The surface this binder covers is a largely hydrophobic patch of helices, bordered by a loop bearing acidic side chains, on a putative TetR-family transcriptional regulator from Corynebacterium. The binder is a nanobody, and residues are numbered sequentially along each chain, without an antibody numbering scheme. Every structure and binding effect described here is computed, not measured.

Target: MRAEAHENRQAILIAAWRMFSTVGIDVSMRTIASEAGVGIGTLYRHFPTKQDLLTGLFDYGRERLIDIIDRHTAGWENAQQATEAWSSFVHSVAELQLGAIATQVVPTIVENLDFEADLVPRMNELMEQLERVLHRARRWNLLREDVDALHFHLGLAAITRPLPDTAQQFVPNYQPWLVETYIRGLKP

Starting nanobody: QVQLQESGGGLVQAGGSLRLSCAASGSTSSINSMGWYRQAPGKLRELVAAILSNGKLNYADSVKGRFTISRDNAKNTVYLQMNSLKAEDTAVYYCNAKIIVGFFVLNYWGQGTQVTVSS

Predicted structure:
């Protein structure tokens, strides 16, 4: 595999992630190719079907979340640092728009991956890594005891859902404001 | 919430047959996978057989050709037909249902039913 081919694959995934999280699953393969700066033939060579693209997007999203978790393993040495690390973590995860992607991607890949051998272990790994951050936040009294990884994820997914275009014009920083409100609500 | 009720376990002679049943109740329309796991003393719980909502079947290699999983959608019940039973099939068998929510897998488990295969 050539470096140029690897760069094209990544460009396609970045473009697809952006389009699906903002416009939705009805975005055409041609539009994604255009956004990625590649020809439609190049796109189909990397992702012969939309299903293949959605599987690639699932792995891409996993890697982005793991990277955020890894960047927040340090910096919890006192209450002020822990508060800043927790806020940075929650805002970083919110910016991924995982809720929008999960709604569109996960149902499709459930039917096409080896469910028990591939999908379930990958999802469990994410849950375990997320829970380690949540455990740290609880030890610093930043997170209520009754909020587990699933509860946290669902809450964050709900508050980061795309708003109608007109609403964004009236409240341009609404998502960061709402995420900060969520962080305050998560405290004991 | 999903509740699972197993039945059909017991004592059987080697070479014999048993049929396990698992009835699901509660929020059953969201179930993505139903199936059976087993755990022998001192061993890890392992997959035996599963059926996905799209009808796809998964079997552990150790039971292929001997065990058959099937589903009655009207009753939200899965069955495990176990033929040609061997001593190594002795274990507690657990019904399992999985629901995918976002990037998470929710697991629901039955109480387990003992299957004992005697020589």
């Amino acid at each position: 595999m050539r470096a140029e081919a690897h760069e094209n694959r990544q460009a396609i995934l970045i473009a697809a992630w952006r389009m699906f999280s903002t416009v939705g699953i009805d975005v055409s393969m041609r539009t994604i190719a255009s956004e990625a700066g590649v020809g439609i033939g190049t796109l189909y060579r990397h992702f012969p079907t939309k299903q293949d693209l959605l599987t690639g997007l699932f792995d891409y999203g996993r890697e982005r979340l793991i990277d955020i978790i890894d960047r927040h393993t340090a910096g919890w040495e006192n209450a002020q640092q822990a508060t800043e690390a927790w806020s940075s973590f929650v805002h970083s995860v919110a910016e991924l728009q995982l809720g929008a992607i999960a709604t569109q991607v996960v149902p499709t890949i459930v039917e096409n991956l080896d469910f028990e051998a591939d999908l379930v272990p990958r999802m469990n790994e994410l849950m375990e890594q997320l829970e380690r951050v949540l455990h740290r936040a609880r030890r610093w009294n930043l997170l209520r005891e009754d909020v587990d990884a699933l509860h946290f994820h669902l809450g964050l997914a709900a508050i980061t859902r795309p708003l109608p275009d007109t609403a964004q014009q009236f409240v341009p920083n609404y998502q960061p404001w709402l995420v900060e409100t969520y962080i305050r609500g998560l405290k004991p | 919430q999903v509740q699972l009720q197993e039945s059909g376990g017991g004592l059987v002679q080697a070479g014999g047959s048993l049929r396990l049943s698992c009835a699901a109740s509660g929020s059953t329309s969201s179930i993505n996978s139903m199936g059976w796991y087993r755990q022998a003393p001192g061993k890890l719980r392992e997959l035996v057989a599963a059926i996905l909502s799209n009808g796809k079947l998964n079997y552990a290699d150790s039971v292929k050709g001997r065990f058959t999983i099937s589903r009655d959608n009207a009753k939200n019940t899965v069955y495990l037909q176990m033929n040609s039973l061997k001593a190594e099939d002795t274990a507690v068998y657990y019904c399992n249902a999985k629901i995918i929510v976002g990037f998470f897998v929710l697991n629901y488990w039955g109480q387990g039913t003992q299957v004992t295969v005697s020589s």

At the start, the nanobody's CDR3 lies against the helices, while its Tyr37 and Lys98 make polar contacts with Glu116 in the target's loop.

## Positions 102 and 103

What does Gly102Asp/Phe103Tyr do in CDR3, where the glycine only grazes the target and the phenylalanine sits among target Phe58, Leu98, Ala102, Val106 and Leu126?

This mutant comes out ahead of the starting design in the prediction, and both substitutions are kept. Asp102 hydrogen-bonds to target Thr103 and His153, while Tyr103 retains most of the ring's packing and hydrogen-bonds to the backbone of target Phe58. Either or both may help by satisfying polar groups within a greasy site.

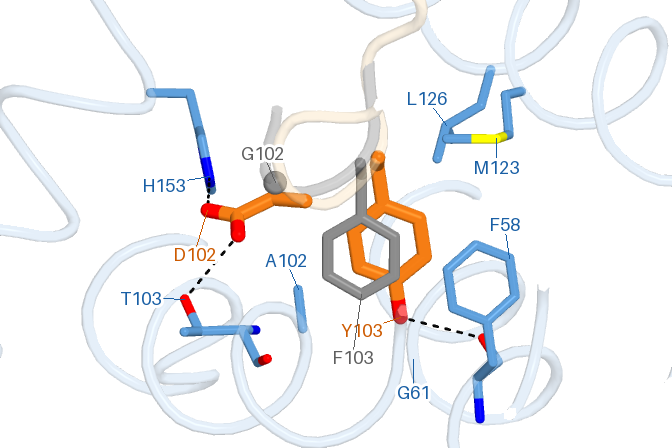
Gly102Asp/Phe103Tyr near target Phe58, Thr103 and His153, with old side chains in gray, new ones in orange and target residues in blue. Here and below, any dashes link polar atoms that lie close in one sampled model; the description keeps to bonds found in a majority of the models.

## Position 54

Asn54 in CDR2 rests against target Glu111. How does Asn54Gly fare?

The prediction puts it level with the best design so far, so asparagine stays. Glycine hardly reaches Glu111, suggesting that this contact contributes little here.

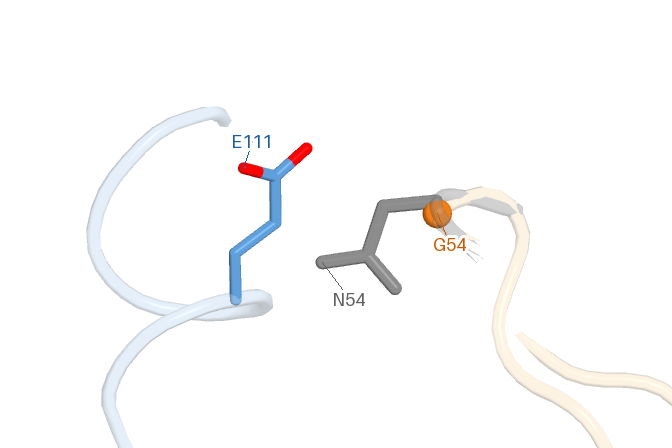
Asn54Gly beside target Glu111.

## Positions 52 and 100

Leu52 in CDR2 touches target Val110 and Phe115, and Ile100 in CDR3 touches target Val106, Phe115 and Met123. What follows from Leu52Phe/Ile100Leu?

The pair comes out behind in the prediction and is dropped. Phe52 trades Val110 for Glu116, Leu100 loses Met123, and framework Leu47 leaves Glu116. The ring may be too bulky beside the target loop, though this mutant cannot separate the two effects.

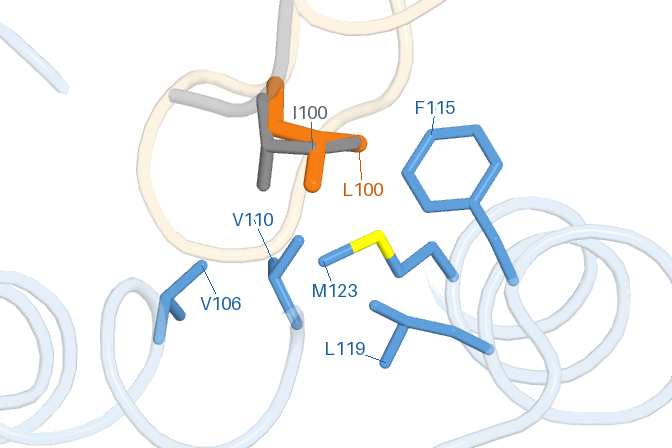
Ile100Leu among target Val106, Phe115 and Met123.

## Positions 54 and 104

What about Asn54Ile/Phe104Thr, which replaces the asparagine beside target Glu111 and a CDR3 ring lying against target Met127, Ala149, Leu150 and His153?

In the prediction it falls behind the best design so far. Ile54 adds contact with target Val110, but Thr104 reaches only Met127 and Leu150, and binder Asp102 loses a hydrogen bond to target Thr103. An underfilled hydrophobic site is a plausible cause, although Ile54 could share the blame.

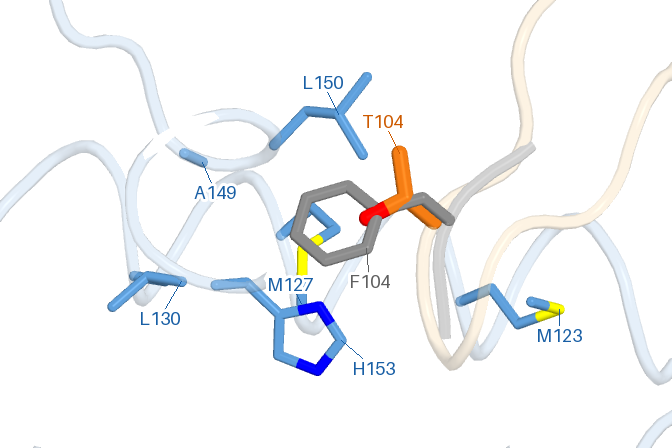
Phe104Thr near target Met127, Ala149, Leu150 and His153.

## Positions 100 and 106

Binder Ile100 meets target Val106, Phe115 and Met123, and binder Leu106 meets target Leu150. Does moving their branch points with Ile100Leu/Leu106Ile matter?

It comes out ahead in the prediction, and both are carried forward. Leu100 exchanges Met123 for Val110, while Ile106 stays on Leu150. Binder Asn32, Ser33 and Leu52 gain contacts with the target loop, though Tyr37 loses its bond to Glu116. The binder may settle more snugly, but neither substitution can claim the credit alone.

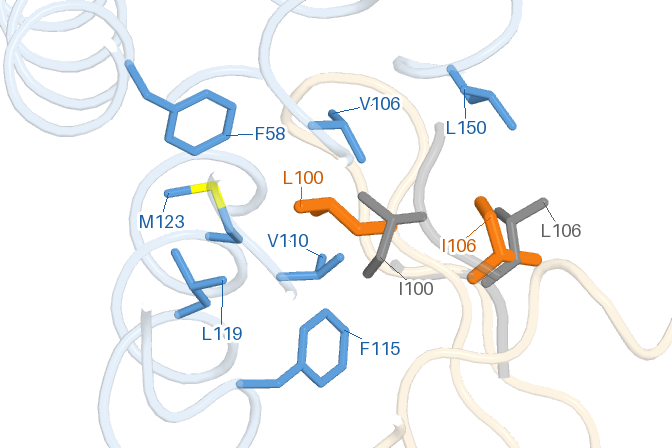
Ile100Leu/Leu106Ile with target Val106, Val110, Phe115 and Leu150.

## Positions 58 and 103

Asn58 in CDR2 hydrogen-bonds to target Asp114 and touches Glu116, while binder Tyr103 fills the pocket by target Phe58. Where does Asn58Arg/Tyr103Ser land?

It lands far behind in the prediction, with no reliable placement on the target. Arginine might seem suited to the acidic loop, but serine cannot fill a ring-sized pocket. That loss is a likely explanation, though it is not isolated here.

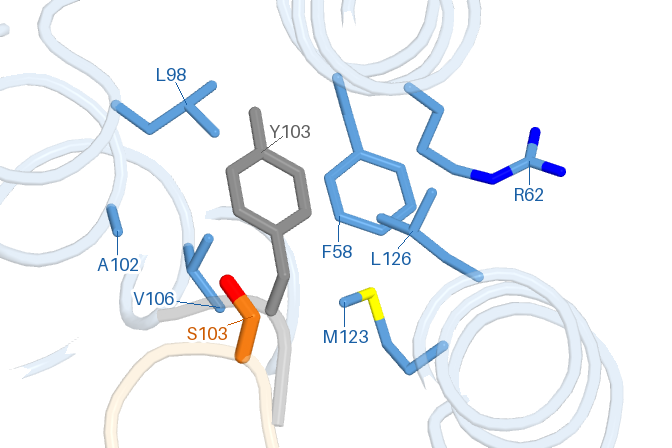
Tyr103Ser with target Phe58, Leu98 and Leu126.

## Position 105

Val105 in CDR3 nestles against target Phe115, Val120 and Met123. What is the effect of Val105Trp?

The prediction places it far behind the best design so far. Tryptophan touches the same residues, while binder Ser33, Leu52 and Lys56 lose packing against target Glu116 or Asp114. Its bulk probably pries the binder away from that loop.

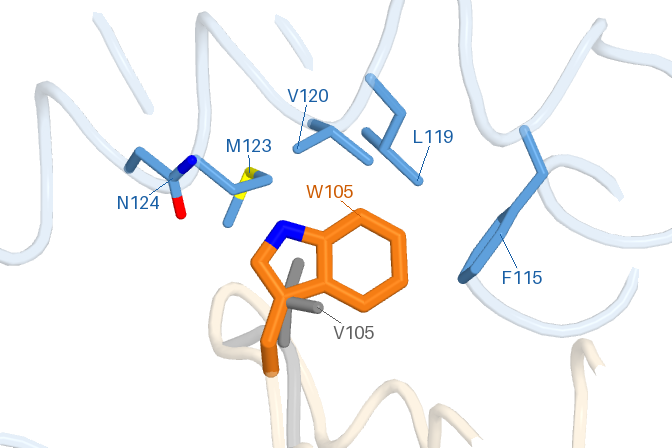
Val105Trp beside target Phe115, Val120 and Met123.

## Positions 100 and 102

Binder Leu100 contacts target Val106, Val110 and Phe115, and Asp102 bonds to target Thr103 and His153. How does Leu100Phe/Asp102Phe compare?

This mutant comes out far behind in the prediction. Phe102 reaches target Gly99, Leu154 and Ala157 but cannot make the aspartate's hydrogen bonds. Phe100 loses Val106, and binder Ser33 lets go of Glu116. Added hydrophobic surface apparently fails to repay these losses.

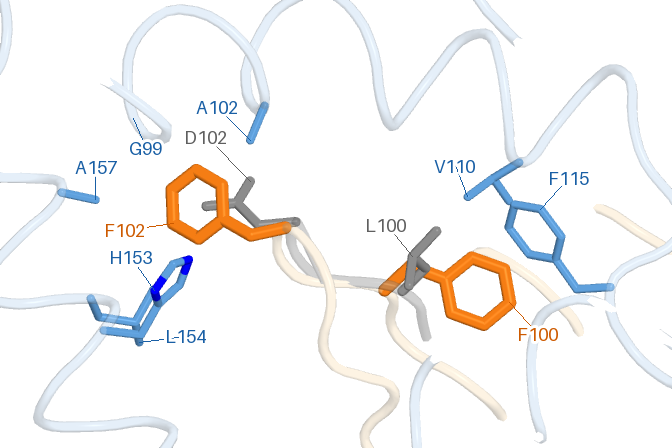
Leu100Phe/Asp102Phe near target Val110, Phe115, His153 and Leu154.

## Positions 102 and 103 again

What happens with Asp102Thr/Tyr103Trp, which replaces the binder residues bonded to target Thr103, His153 and the Phe58 backbone?

It finishes far behind in the prediction. Thr102 keeps the bond to His153 but none to Thr103. Trp103 reaches target Trp17 and bonds to the backbone of Leu98 instead of Phe58, while several CDR1 and CDR2 contacts disappear. The larger ring may shift the binder, the lost aspartate bonds may matter, or both.

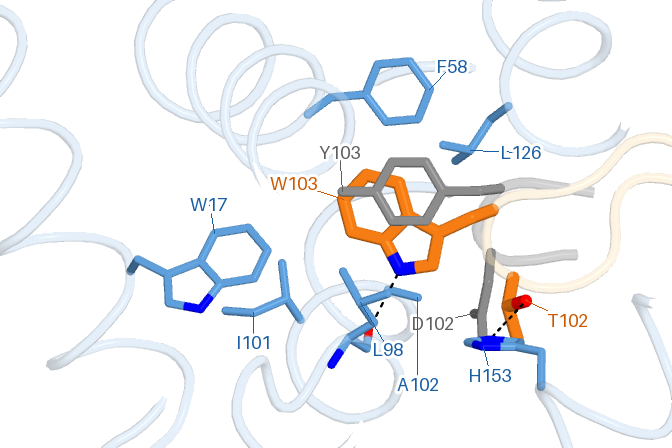
Asp102Thr/Tyr103Trp with target Trp17, Phe58, Leu98 and His153.

## Positions 33 and 101

Ser33 in CDR1 touches target Phe115 and hydrogen-bonds to Glu116, while Val101 in CDR3 leans on target Leu150. What comes of Ser33Thr/Val101Ser?

The mutant falls far behind in the prediction, and its position on the target is uncertain. Threonine's extra methyl could crowd the loop, or serine could forfeit a useful hydrophobic contact, but there are no dependable contacts to decide between them.

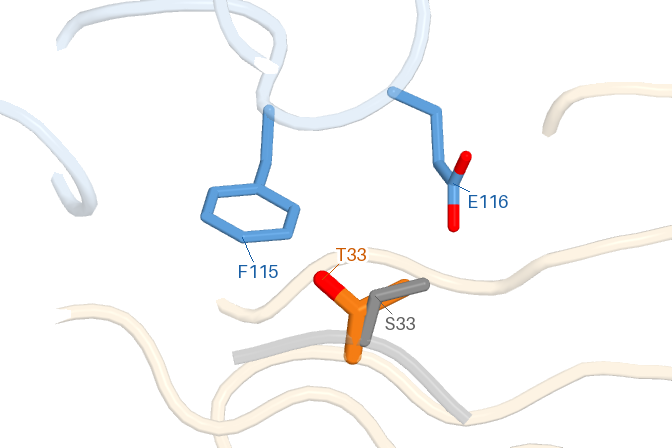
Ser33Thr beside target Phe115 and Glu116, with the mutant laid onto the earlier design's pose.

## Position 52

Binder Leu52 now lies against target Asp114, Phe115 and Glu116. How does Leu52Val perform?

Valine comes out ahead in the prediction and is kept. It touches only Phe115, and some packing by binder Ser33, Leu100 and Val105 also goes, so added contact does not explain the gain. A shorter hydrophobic side chain may sit more comfortably beside the acidic residues, consistent with the earlier Phe52 mutant.

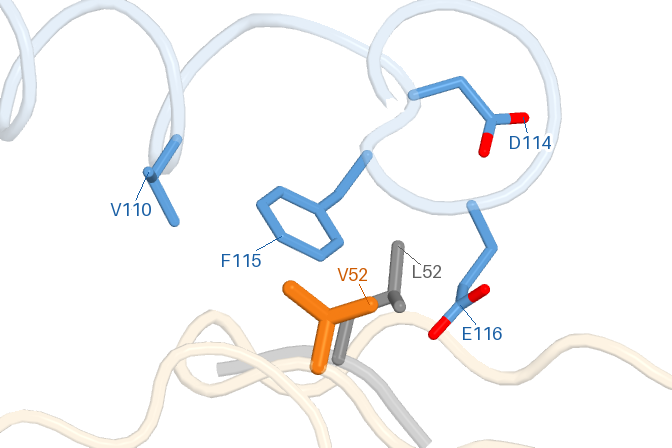
Leu52Val near target Asp114, Phe115 and Glu116.

## Positions 53 and 54

In CDR2, Ser53 just brushes target Val110, and Asn54 now hydrogen-bonds to the backbone of Val110 and Glu111. What does Ser53Ile/Asn54His bring?

The prediction has it behind the best design so far. Ile53 still scarcely meets the target, and His54 rests on Val110 and Glu111 without the hydrogen bonds. Their loss may contribute, although glycine was tolerated at 54 in an earlier design that lacked them.

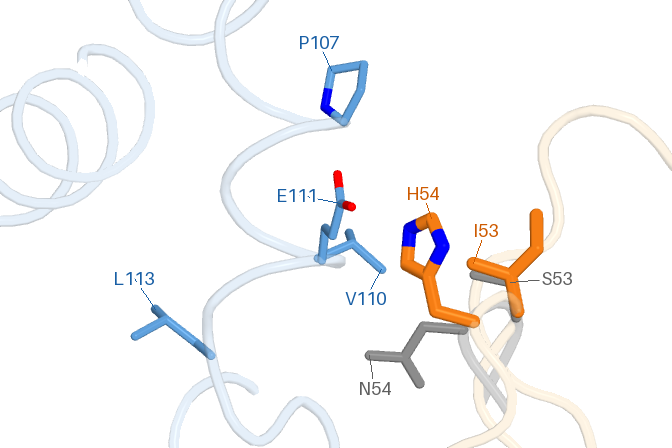
Ser53Ile/Asn54His beside target Val110 and Glu111.

## Position 33

Binder Ser33 touches target Phe115 and hydrogen-bonds to Glu116. How does the interface respond to Ser33Asp?

This substitution comes out far behind in the prediction. Aspartate still touches Phe115 but puts a negative charge close to Glu116, and binder Asn54 loses its backbone bonds. Repulsion in place of a hydrogen bond is the likely cause.

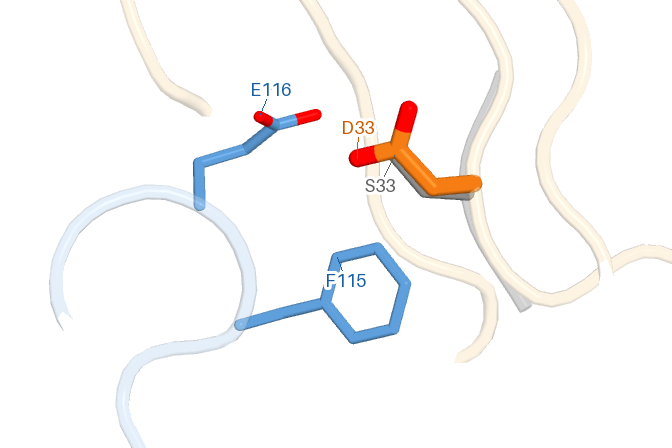
Ser33Asp beside target Phe115 and Glu116.

## Position 103

Binder Tyr103 bonds to the backbone of target Phe58 and contacts Leu98, Met123 and Leu126, among others. What would Tyr103Lys do?

It ends up far behind in the prediction, without a trustworthy bound arrangement. Lysine lacks the ring's broad face and would probably bury a charge among hydrophobic residues and close to target Arg62.

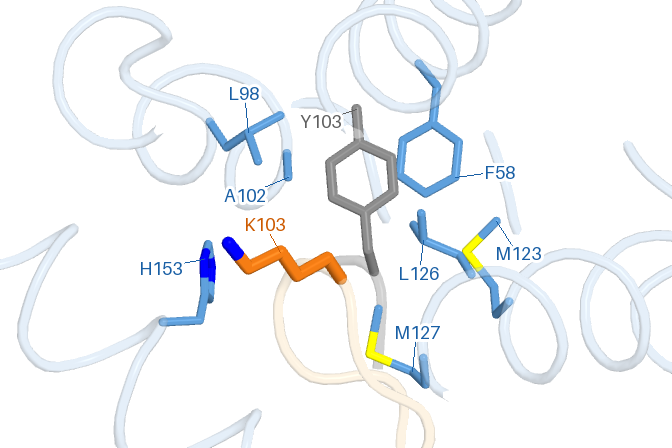
Tyr103Lys near target Phe58, Leu98 and Leu126, with the mutant laid onto the earlier design's pose.

## Another pairing at 102 and 103

Binder Asp102 still bonds to target Thr103 and His153, and Tyr103 still occupies the Phe58 pocket. Where does Asp102Thr/Tyr103Leu stand?

It comes out behind in the prediction, by less than the version with tryptophan. Thr102 again bonds only to His153, and Leu103 touches only target Leu98. Since both mutants share Thr102, an underfilled pocket may cost less than an overfilled one, although their parent designs also differ at 52.

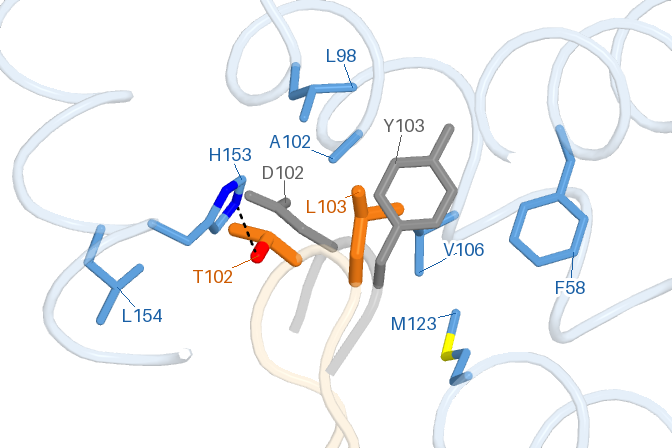
Asp102Thr/Tyr103Leu with target Phe58, Leu98 and His153.

## What the target wants

The best design overall carries Leu52Val, Ile100Leu, Gly102Asp, Phe103Tyr and Leu106Ile. It comes out far ahead of the start in the prediction, with a confidently modelled interface.

Final nanobody: QVQLQESGGGLVQAGGSLRLSCAASGSTSSINSMGWYRQAPGKLRELVAAIVSNGKLNYADSVKGRFTISRDNAKNTVYLQMNSLKAEDTAVYYCNAKILVDYFVINYWGQGTQVTVSS

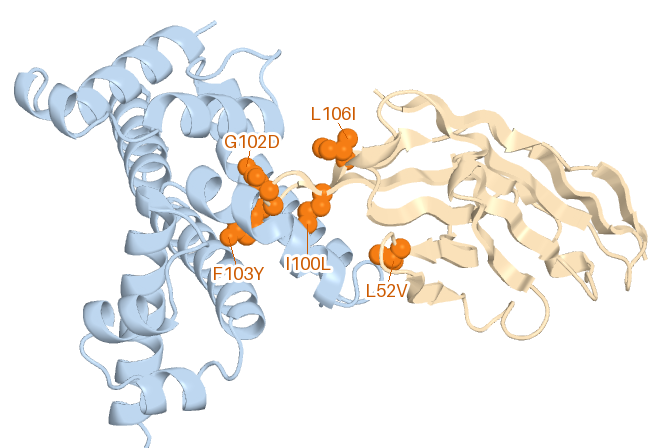
The final complex, with the target in pale blue, the binder in pale orange and side chains that differ from the start as orange spheres.

Against the helices, the predictions favor a closely fitted CDR3: tyrosine at 103 in the target's Phe58 pocket, aspartate at 102 bonding to target Thr103 and His153, and phenylalanine at 104 against target Met127 and Leu150. Aliphatic side chains at binder positions 100, 101, 105 and 106 complete the fit. Apart from 103 and 105, these positions were changed only in pairs, so their individual roles are less certain.

At the target loop, the predictions favor a compact valine at 52 against Phe115 and a small hydrogen-bond donor at 33 facing Glu116. Binder Lys56 and Lys98 form modelled salt bridges with Asp114 and Glu116, though neither was varied. The clearest things to avoid, by these predictions, are a negative charge at 33, lysine at 103 and a bulky ring at 105.